A protein surface rich in charged side chains poses a chemical problem: water already solvates it well, so a binder must repay each polar group it buries. The Hypervirulence associated protein TUDOR domain-containing protein presented such a site to a nanobody, with carboxylates, lysines and prolines spread over a short helix and nearby loops and strands. All structures and binding outcomes described here were computational estimates, and none was measured.

Target sequence: MSEEFKQGDKVEWKTSQGKTTGEVEKKLTSPTEIKGHHVAASKDHPEYLVKSEKTGKEAAHKPDALDKVEE

Starting nanobody: QVQLVETGGGLVQPGGSLRLSCTASGFDFSYYSMNWVRQAPGKGLEWLSRIKGEDGTTKYADSVKGRFTISRDNAKNTLYLQMNSLQPDDTAVYFCARNGLYATTNVKALASWGQGTQVTVSS

Modelled complex:
């Protein structure tokens, strides 16, 4: 999977307050809860736990919501 | 089975407008980025626009920026392309296409395609 995200990848995503950046923490491949929110991840529809660089807050996002940041 | 069906093509005069639709079935529509791609007579594939699943972020090729608007209605599993200020060189077969897991504008990475709808711009 040449475009798969890995732990530590720098990514950005859109929030209600604009774009934010952070790092990929882990891949989620089964249903789970993150901060009280149900995350309906599966092997066919994985999600990624990300951590905001600015706030340190964690959230789950679908792969298509994340853009890899080139440095 | 993934199916993408384009409608809304036709004959239009220069300066005119058309709205294309693409109805999707057989997959979780809101999970994937969706694209419009066209192929003019005797030419290769030209990527036009992409819209991301839930956040709706869009990108456009320079050739259509400002004239075309991509949108989606996830509740109806439908992708749209509003085409304004059409010119003869917009004549092409227009395809709806789905990304794999990750958002990209690379035509080679688009795995699922509709059969296309013909748009002809002629006076």
């Amino acid at each position: 999977m040449s475009e798969e995200f890995k732990q530590g990848d720098k990514v950005e995503w859109k929030t209600s307050q604009g774009k934010t950046t952070g790092e990929v923490e882990k891949k989620l491949t089964s249903p789970t809860e993150i901060k009280g929110h149900h995350v309906a991840a599966s092997k066919d529809h994985p999600e990624y736990l990300v951590k905001s660089e600015k706030t340190g807050k964690e959230a789950a996002h679908k792969p298509d919501a994340l853009d890899k940041v080139e440095e | 089975q993934v199916q993408l069906v384009e409608t809304g093509g036709g004959l239009v005069q220069p300066g005119g407008s058309l709205r294309l639709s693409c109805t999707a079935s057989g997959f979780d529509f809101s999970y994937y980025s969706m694209n419009w791609v066209r192929q003019a007579p005797g030419k290769g594939l030209e990527w036009l626009s992409r819209i991301k699943g839930e956040d709706g972020t869009t990108k456009y090729a320079d050739s259509v920026k400002g004239r075309f608007t991509i949108s989606r209605d996830n509740a109806k599993n439908t992708l749209y392309l509003q085409m304004n200020s059409l010119q003869p060189d917009d004549t092409a077969v227009y395809f709806c296409a789905r990304n794999g897991l990750y958002a990209t504008t690379n035509v080679k990475a688009l795995a699922s395609w509709g059969q296309g709808t013909q748009v002809t711009v002629s006076s």

Residues were numbered sequentially along each chain, not by an antibody scheme. Every mutation was made in the binder, on the running best.

The first variant combined G53T in CDR2 with A103Y in CDR3. The G53 backbone had hydrogen-bonded to target D64, which A103 only grazed. This variant was predicted to bind more weakly than the starting design and was dropped. It gave no reliable model of the complex, although two larger side chains near D64 may have caused crowding.

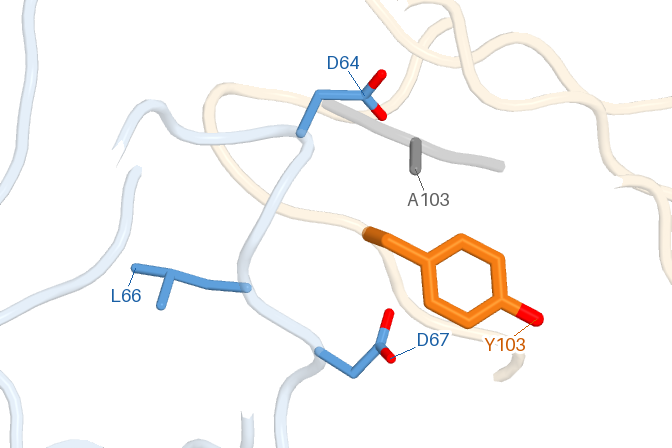
A103Y beside target D64, L66 and D67, with the old side chain gray, the new one orange and target residues blue. These views use one predicted model apiece and draw its polar contacts as dashes; the text counts only contacts that most of the models share.

S33G in CDR1 came with Y102L in CDR3. S33 had hydrogen-bonded to target D64, while Y102 lay against target E3, E4, F5 and P63 and hydrogen-bonded to Y48. Introducing the pair increased the predicted affinity, and both were carried forward. G33 bonded to D64 through its backbone. L102 packed against target E3, E4, F5 and K68 and made a main-chain hydrogen bond with E3, while binder L101 reached target E4. The smaller leucine may have let CDR3 settle closer, but the two effects were not separated.

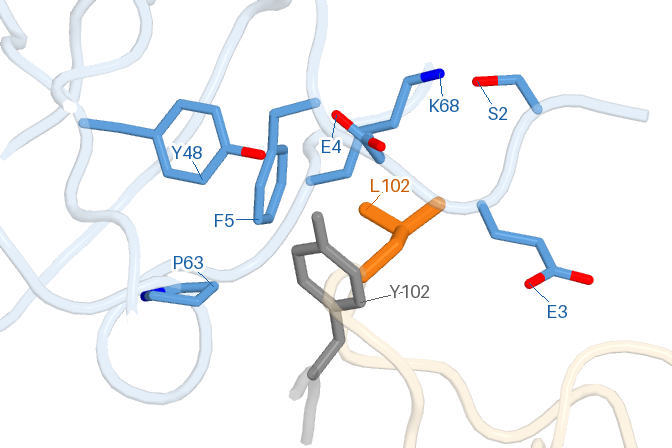
Y102L among target S2, E3, E4, F5, Y48, P63 and K68.

E54S removed a CDR2 salt bridge to target K62, and A109K replaced a CDR3 residue with no steady partner. With these mutations, binding was expected to be better, and the variant became the running best. S54 lay against target D64 and A65, bonding to D64 through both backbone and hydroxyl, and K109 touched target M1. These gains apparently outweighed the loss of contacts from binder R50, T57 and L101 to target D67, K14 and E4, respectively.

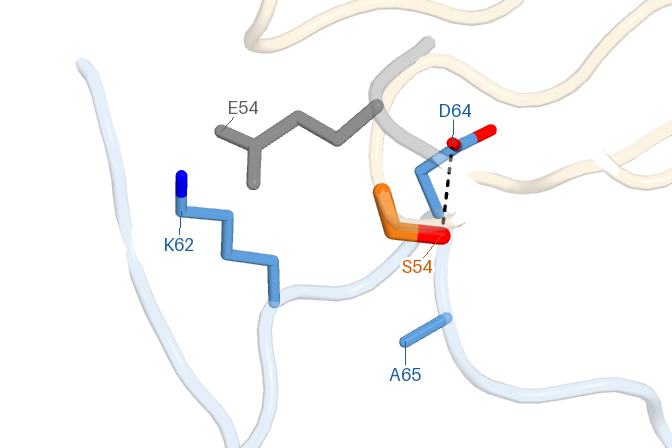
E54S beside target K62, D64 and A65.

Y31V was paired with S54R. In CDR1, Y31 had rested on target H45, K62 and P63 and hydrogen-bonded to the P46 backbone, while S54 held target D64. Upon these mutations, the complex was predicted to form far less readily, and neither was kept. No dependable binding geometry emerged. Valine probably lacked the ring's reach, and arginine may have been too long for the serine's place.

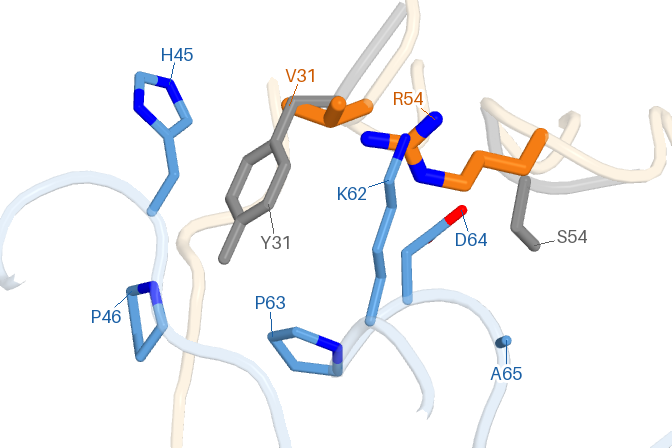
Y31V and S54R, laid onto the earlier pose, with target H45, P46, K62, P63, D64 and A65.

Y32N and K52D came next. Y32 had only brushed target D44, H45 and D64, whereas K52 in CDR2 lay against D64 and formed a salt bridge with target D67. Against the running best, the variant was predicted to lose heavily. It could not be placed with confidence, but a carboxylate facing two target aspartates was a plausible source of repulsion.

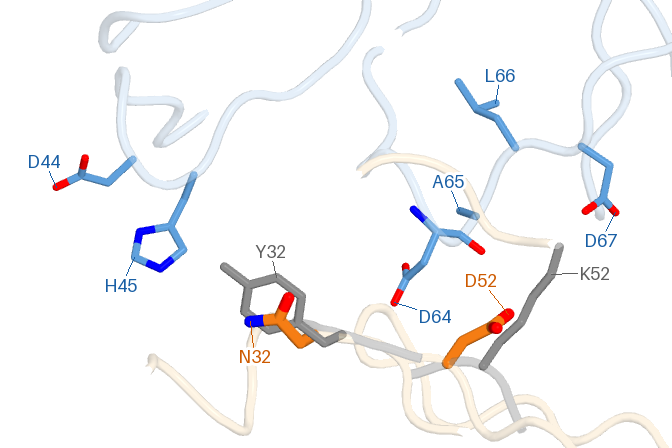
K52D and Y32N with target D44, H45, D64, A65, L66 and D67.

Y31L and L101N altered two residues that had both contacted target P46 and P63. This binder was predicted to bind far more weakly than the running best, and its orientation was uncertain. Proline rings pack well with aromatic and aliphatic groups, so losing the tyrosine ring and making position 101 polar may each have contributed.

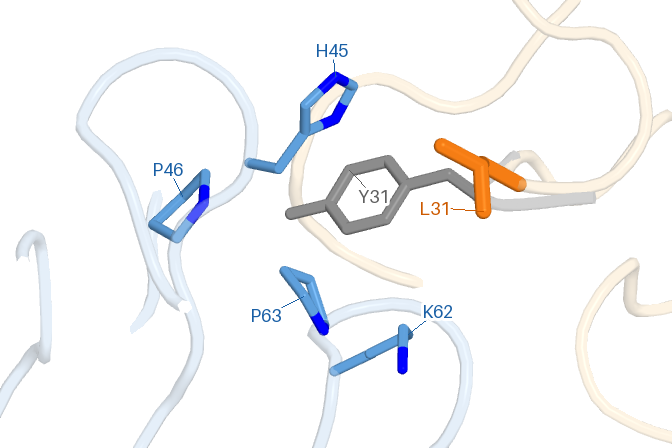
Y31L beside target H45, P46, K62 and P63.

L102W enlarged the side chain lying along target E3, E4 and F5. Introducing it sharply decreased the computed affinity, so leucine stayed. Tryptophan kept those neighbors and added target P63, while binder L101 gained a main-chain hydrogen bond to target D64. The contacts did not explain the loss, though the rigid indole may have been costly to accommodate.

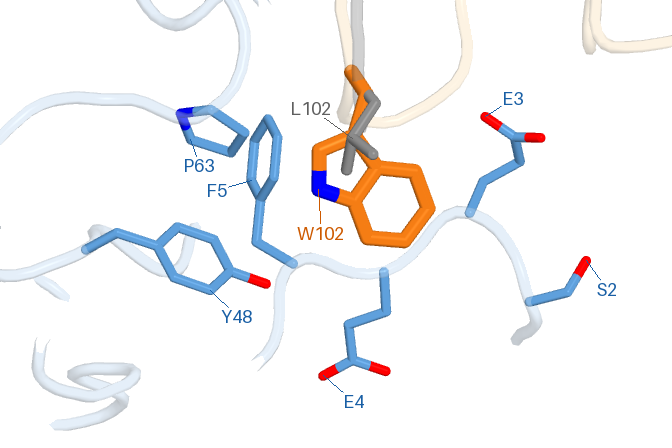
L102W among target S2, E3, E4, F5, Y48 and P63.

G53D and T57E added two acids to CDR2, where the G53 backbone had bonded to target D64 and T57 had lightly touched target K14. With both made, binding was expected to be poorer, and they were discarded. D53 and E57 formed salt bridges with target K62 and K19, respectively. However, E57 sat near the like charge of target D67, and binder S54 lost its side-chain bond to D64, costs that probably exceeded the gains.

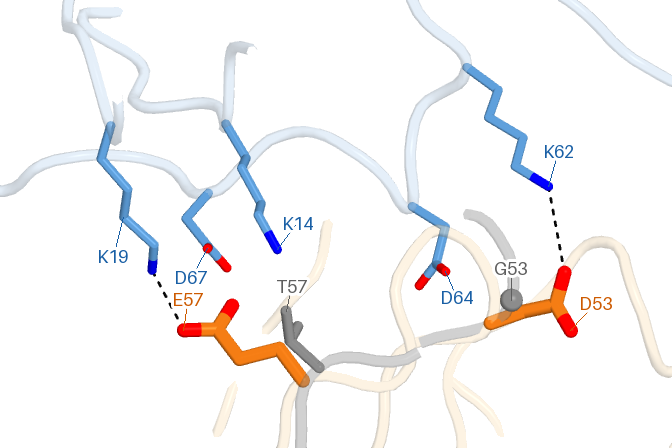
G53D and T57E with target K14, K19, K62, D64 and D67.

Y31L was then combined with G53R, changing the ring on target H45, K62 and P63 and the glycine at target D64. The complex was predicted to form much less readily, leaving the running best unchanged. No trustworthy arrangement was found, and either lost aromatic packing or new bulk in CDR2 could have been responsible.

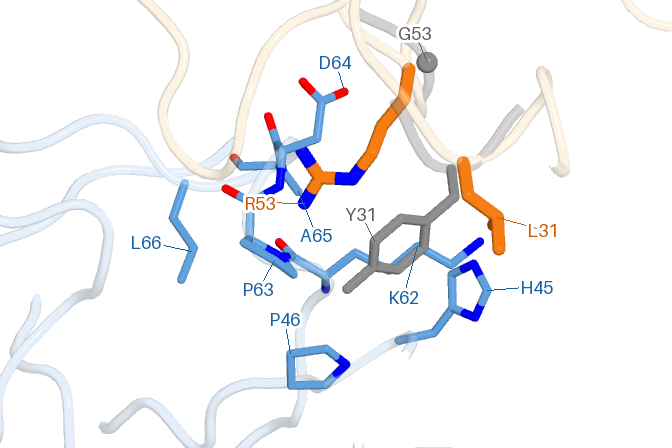
Y31L and G53R, laid onto the earlier pose, with target H45, P46 and K62 through L66.

K52H replaced the partner of target D67, and D55Q changed a CDR2 residue in marginal contact with target K14. In the predictions, this variant lost to the running best by a wide margin. H52 hydrogen-bonded to the target D64 backbone, Q55 stayed peripheral, and binder R50 took over the bridge to D67. Binder S54, however, lost its bonds to D64 and its packing with target A65, suggesting a disturbed fit across the loop.

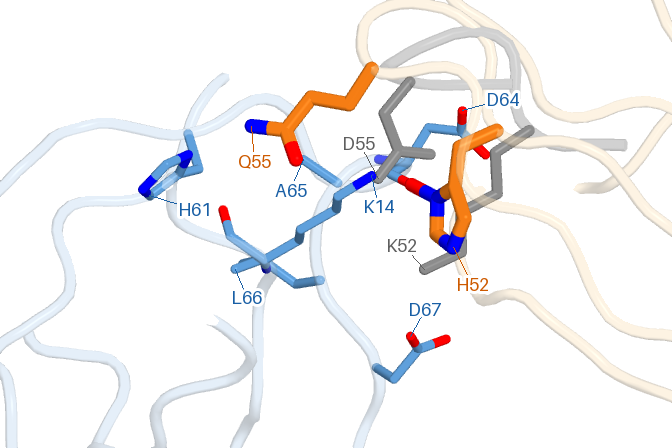
K52H and D55Q with target K14, H61 and D64 through D67.

D55S and the CDR3 mutation N99H changed residues that had merely skimmed target K14 and D64, respectively. This binder was modelled as binding far more weakly and was set aside. S55 bonded to D64, H99 found no steady partner, and the nanobody shifted. Despite new contacts elsewhere, binder Y31 left target K62 and binder S54 left target A65, so the new seating was presumably less favorable.

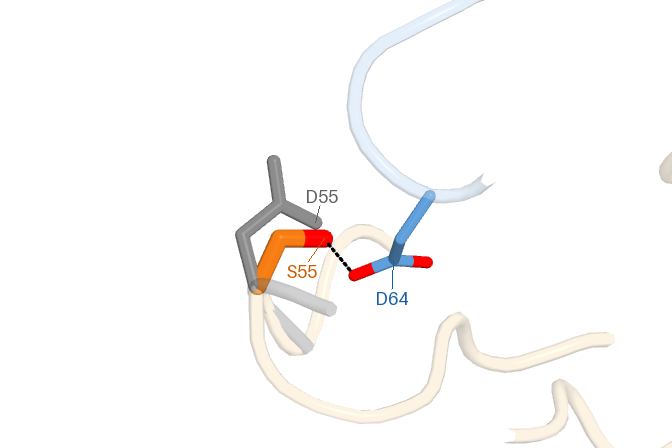
D55S beside target D64, with the old binder laid onto the new pose.

D28L replaced a CDR1 aspartate resting against target H45. Introducing it left the predicted affinity about the same, and D28 was retained. Leucine made the same contact, while binder D55 gained a salt bridge to target K14. The contact with H45 apparently did not require a charge.

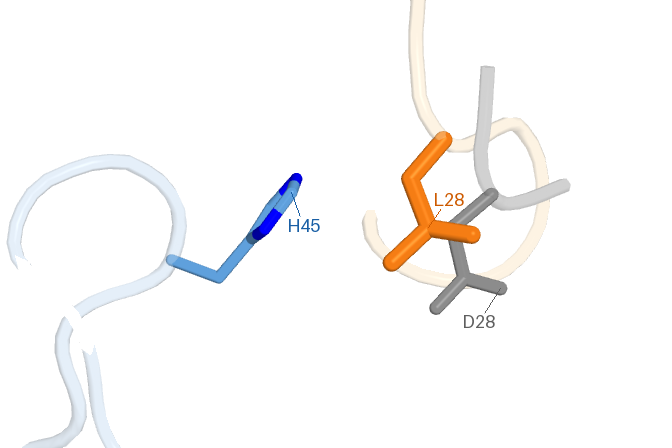
D28L beside target H45.

S54I removed the hydroxyl bonded to target D64, and L101I reshaped the side chain on target P46 and P63. With this pair, binding was expected to be poorer, and neither was adopted. I101 kept both prolines and added target Y48. I54 kept the backbone bond to D64 but could offer none from its side chain, which seemed the likelier cost.

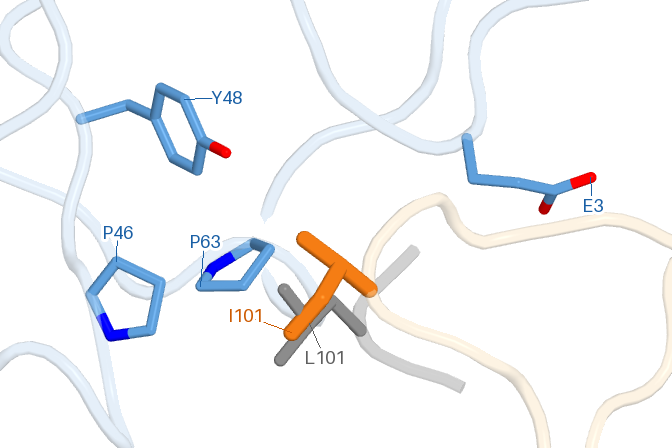
L101I among target E3, P46, Y48 and P63.

D28G and G33L changed the CDR1 residues touching target H45 and D64, respectively. Upon these mutations, the complex was predicted to form far less readily, and the running best stood. The binding mode was unresolved, but a leucine beside the D64 carboxylate may have obstructed the hydrogen bonds around it.

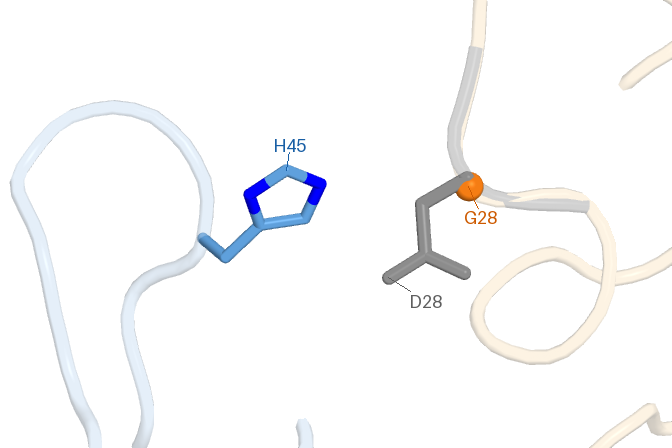
D28G beside target H45, with the variant laid onto the earlier pose.

Y31F deleted the hydroxyl that had bonded to the target P46 backbone, and N99L replaced an amide at the fringe of target D64. Against the running best, the pair was predicted to lose badly, with no convincing placement on the target. The ring alone may have been insufficient, although N99 could equally have mattered, since both variants that replaced it fared poorly.

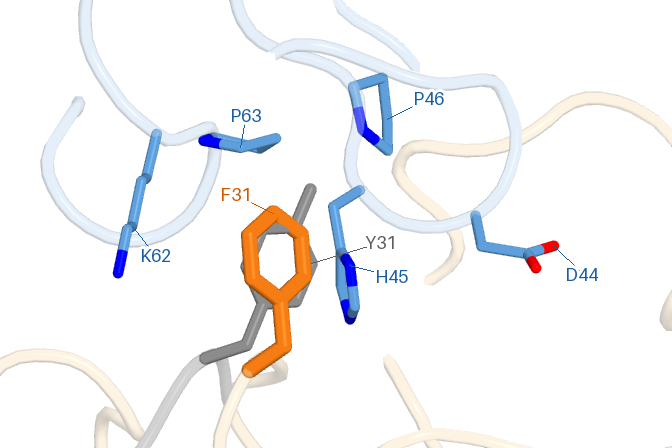
Y31F with target D44, H45, P46, K62 and P63.

Y31I and L102M altered the residues covering target H45, K62 and P63 and target E3 through F5, respectively. This binder was predicted to bind much more weakly and was rejected. Its contacts could not be assigned reliably. Every variant lacking Y31 had suffered a large loss, which implicated the tyrosine, though each had carried a second mutation.

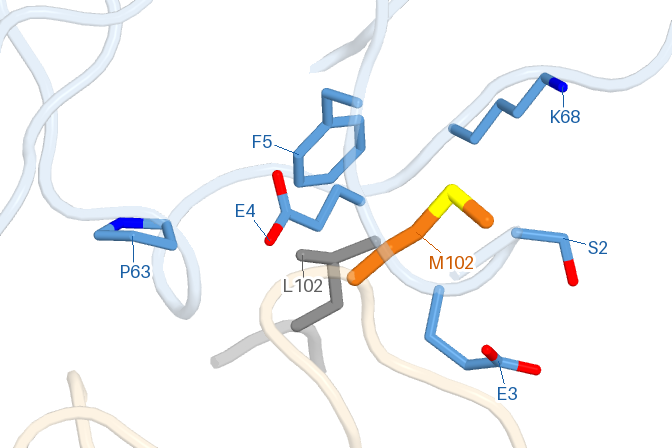
L102M among target S2, E3, E4, F5, P63 and K68.

G33S restored the original serine where glycine had bonded to target D64 through its backbone alone. Introducing it greatly increased the predicted affinity, making this the running best. S33 held D64 with both backbone and hydroxyl. Binder K52 gained a bond to the D64 backbone, binder T57 bonded to target K14, and binder S54 replaced Y31 against target K62. One hydroxyl thus seemed to organize a wider network. By inference, the earlier gain from S33G with Y102L had come from the leucine.

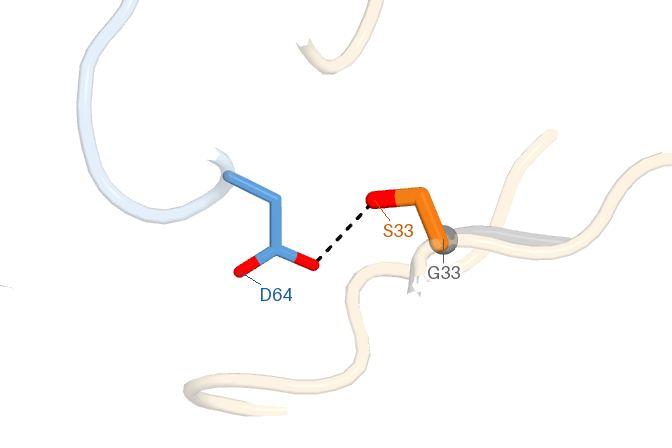
G33S beside target D64.

S54E restored the original glutamate where serine had touched target K62 and A65 and bonded to D64. With this mutation, binding was expected to be poorer, so serine stayed. E54 regained its salt bridge to K62 but gave up the bonds to D64. Here, close hydrogen bonds appeared to be worth more than an ion pair between flexible side chains.

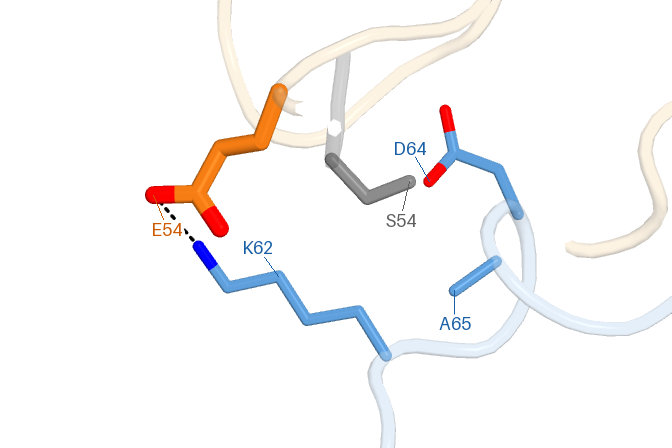
S54E beside target K62, D64 and A65.

The best design overall carried E54S, Y102L and A109K. It was predicted to bind far better than the starting nanobody, with a confidently modelled interface.

Final nanobody: QVQLVETGGGLVQPGGSLRLSCTASGFDFSYYSMNWVRQAPGKGLEWLSRIKGSDGTTKYADSVKGRFTISRDNAKNTLYLQMNSLQPDDTAVYFCARNGLLATTNVKKLASWGQGTQVTVSS

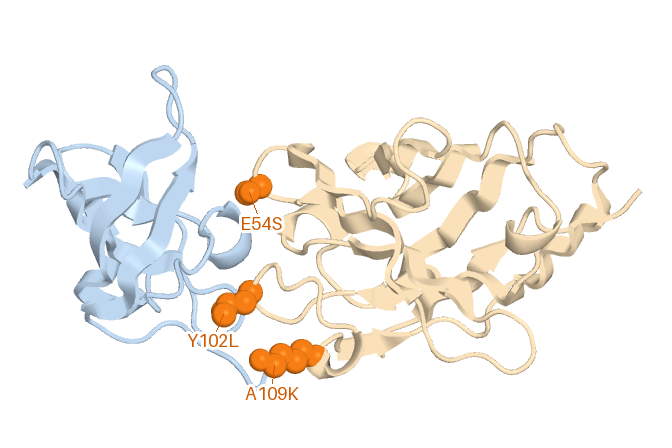
The whole final complex, with the target pale blue, the binder pale orange and side chains that differ from the start as orange spheres.

Above all, the predictions favored surrounding target D64 with small hydrogen-bond donors: serines at binder positions 33 and 54, each supported by a single mutation, and the backbone of G53. Binder K52 added a bond to the D64 backbone and a positive charge for target D67, while T57 bonded to target K14. Around this polar center, the favored binder had tyrosine at 31 against target H45, P46 and P63, leucine at 101 on the two prolines, and leucine at 102 along target E3 through F5. Binder K109 paired with target E3, though its contribution was never isolated, and position 28 accepted either aspartate or leucine.

The predictions disfavored tryptophan at binder position 102 and glutamate at 54. On the less direct evidence of paired mutations, they also argued against bulk at 33, 53 or 54, acids near target D67, and replacement of binder Y31, K52 or N99. Extra salt bridges or packing did not improve predicted binding when they came at the expense of the hydrogen bonds to target D64.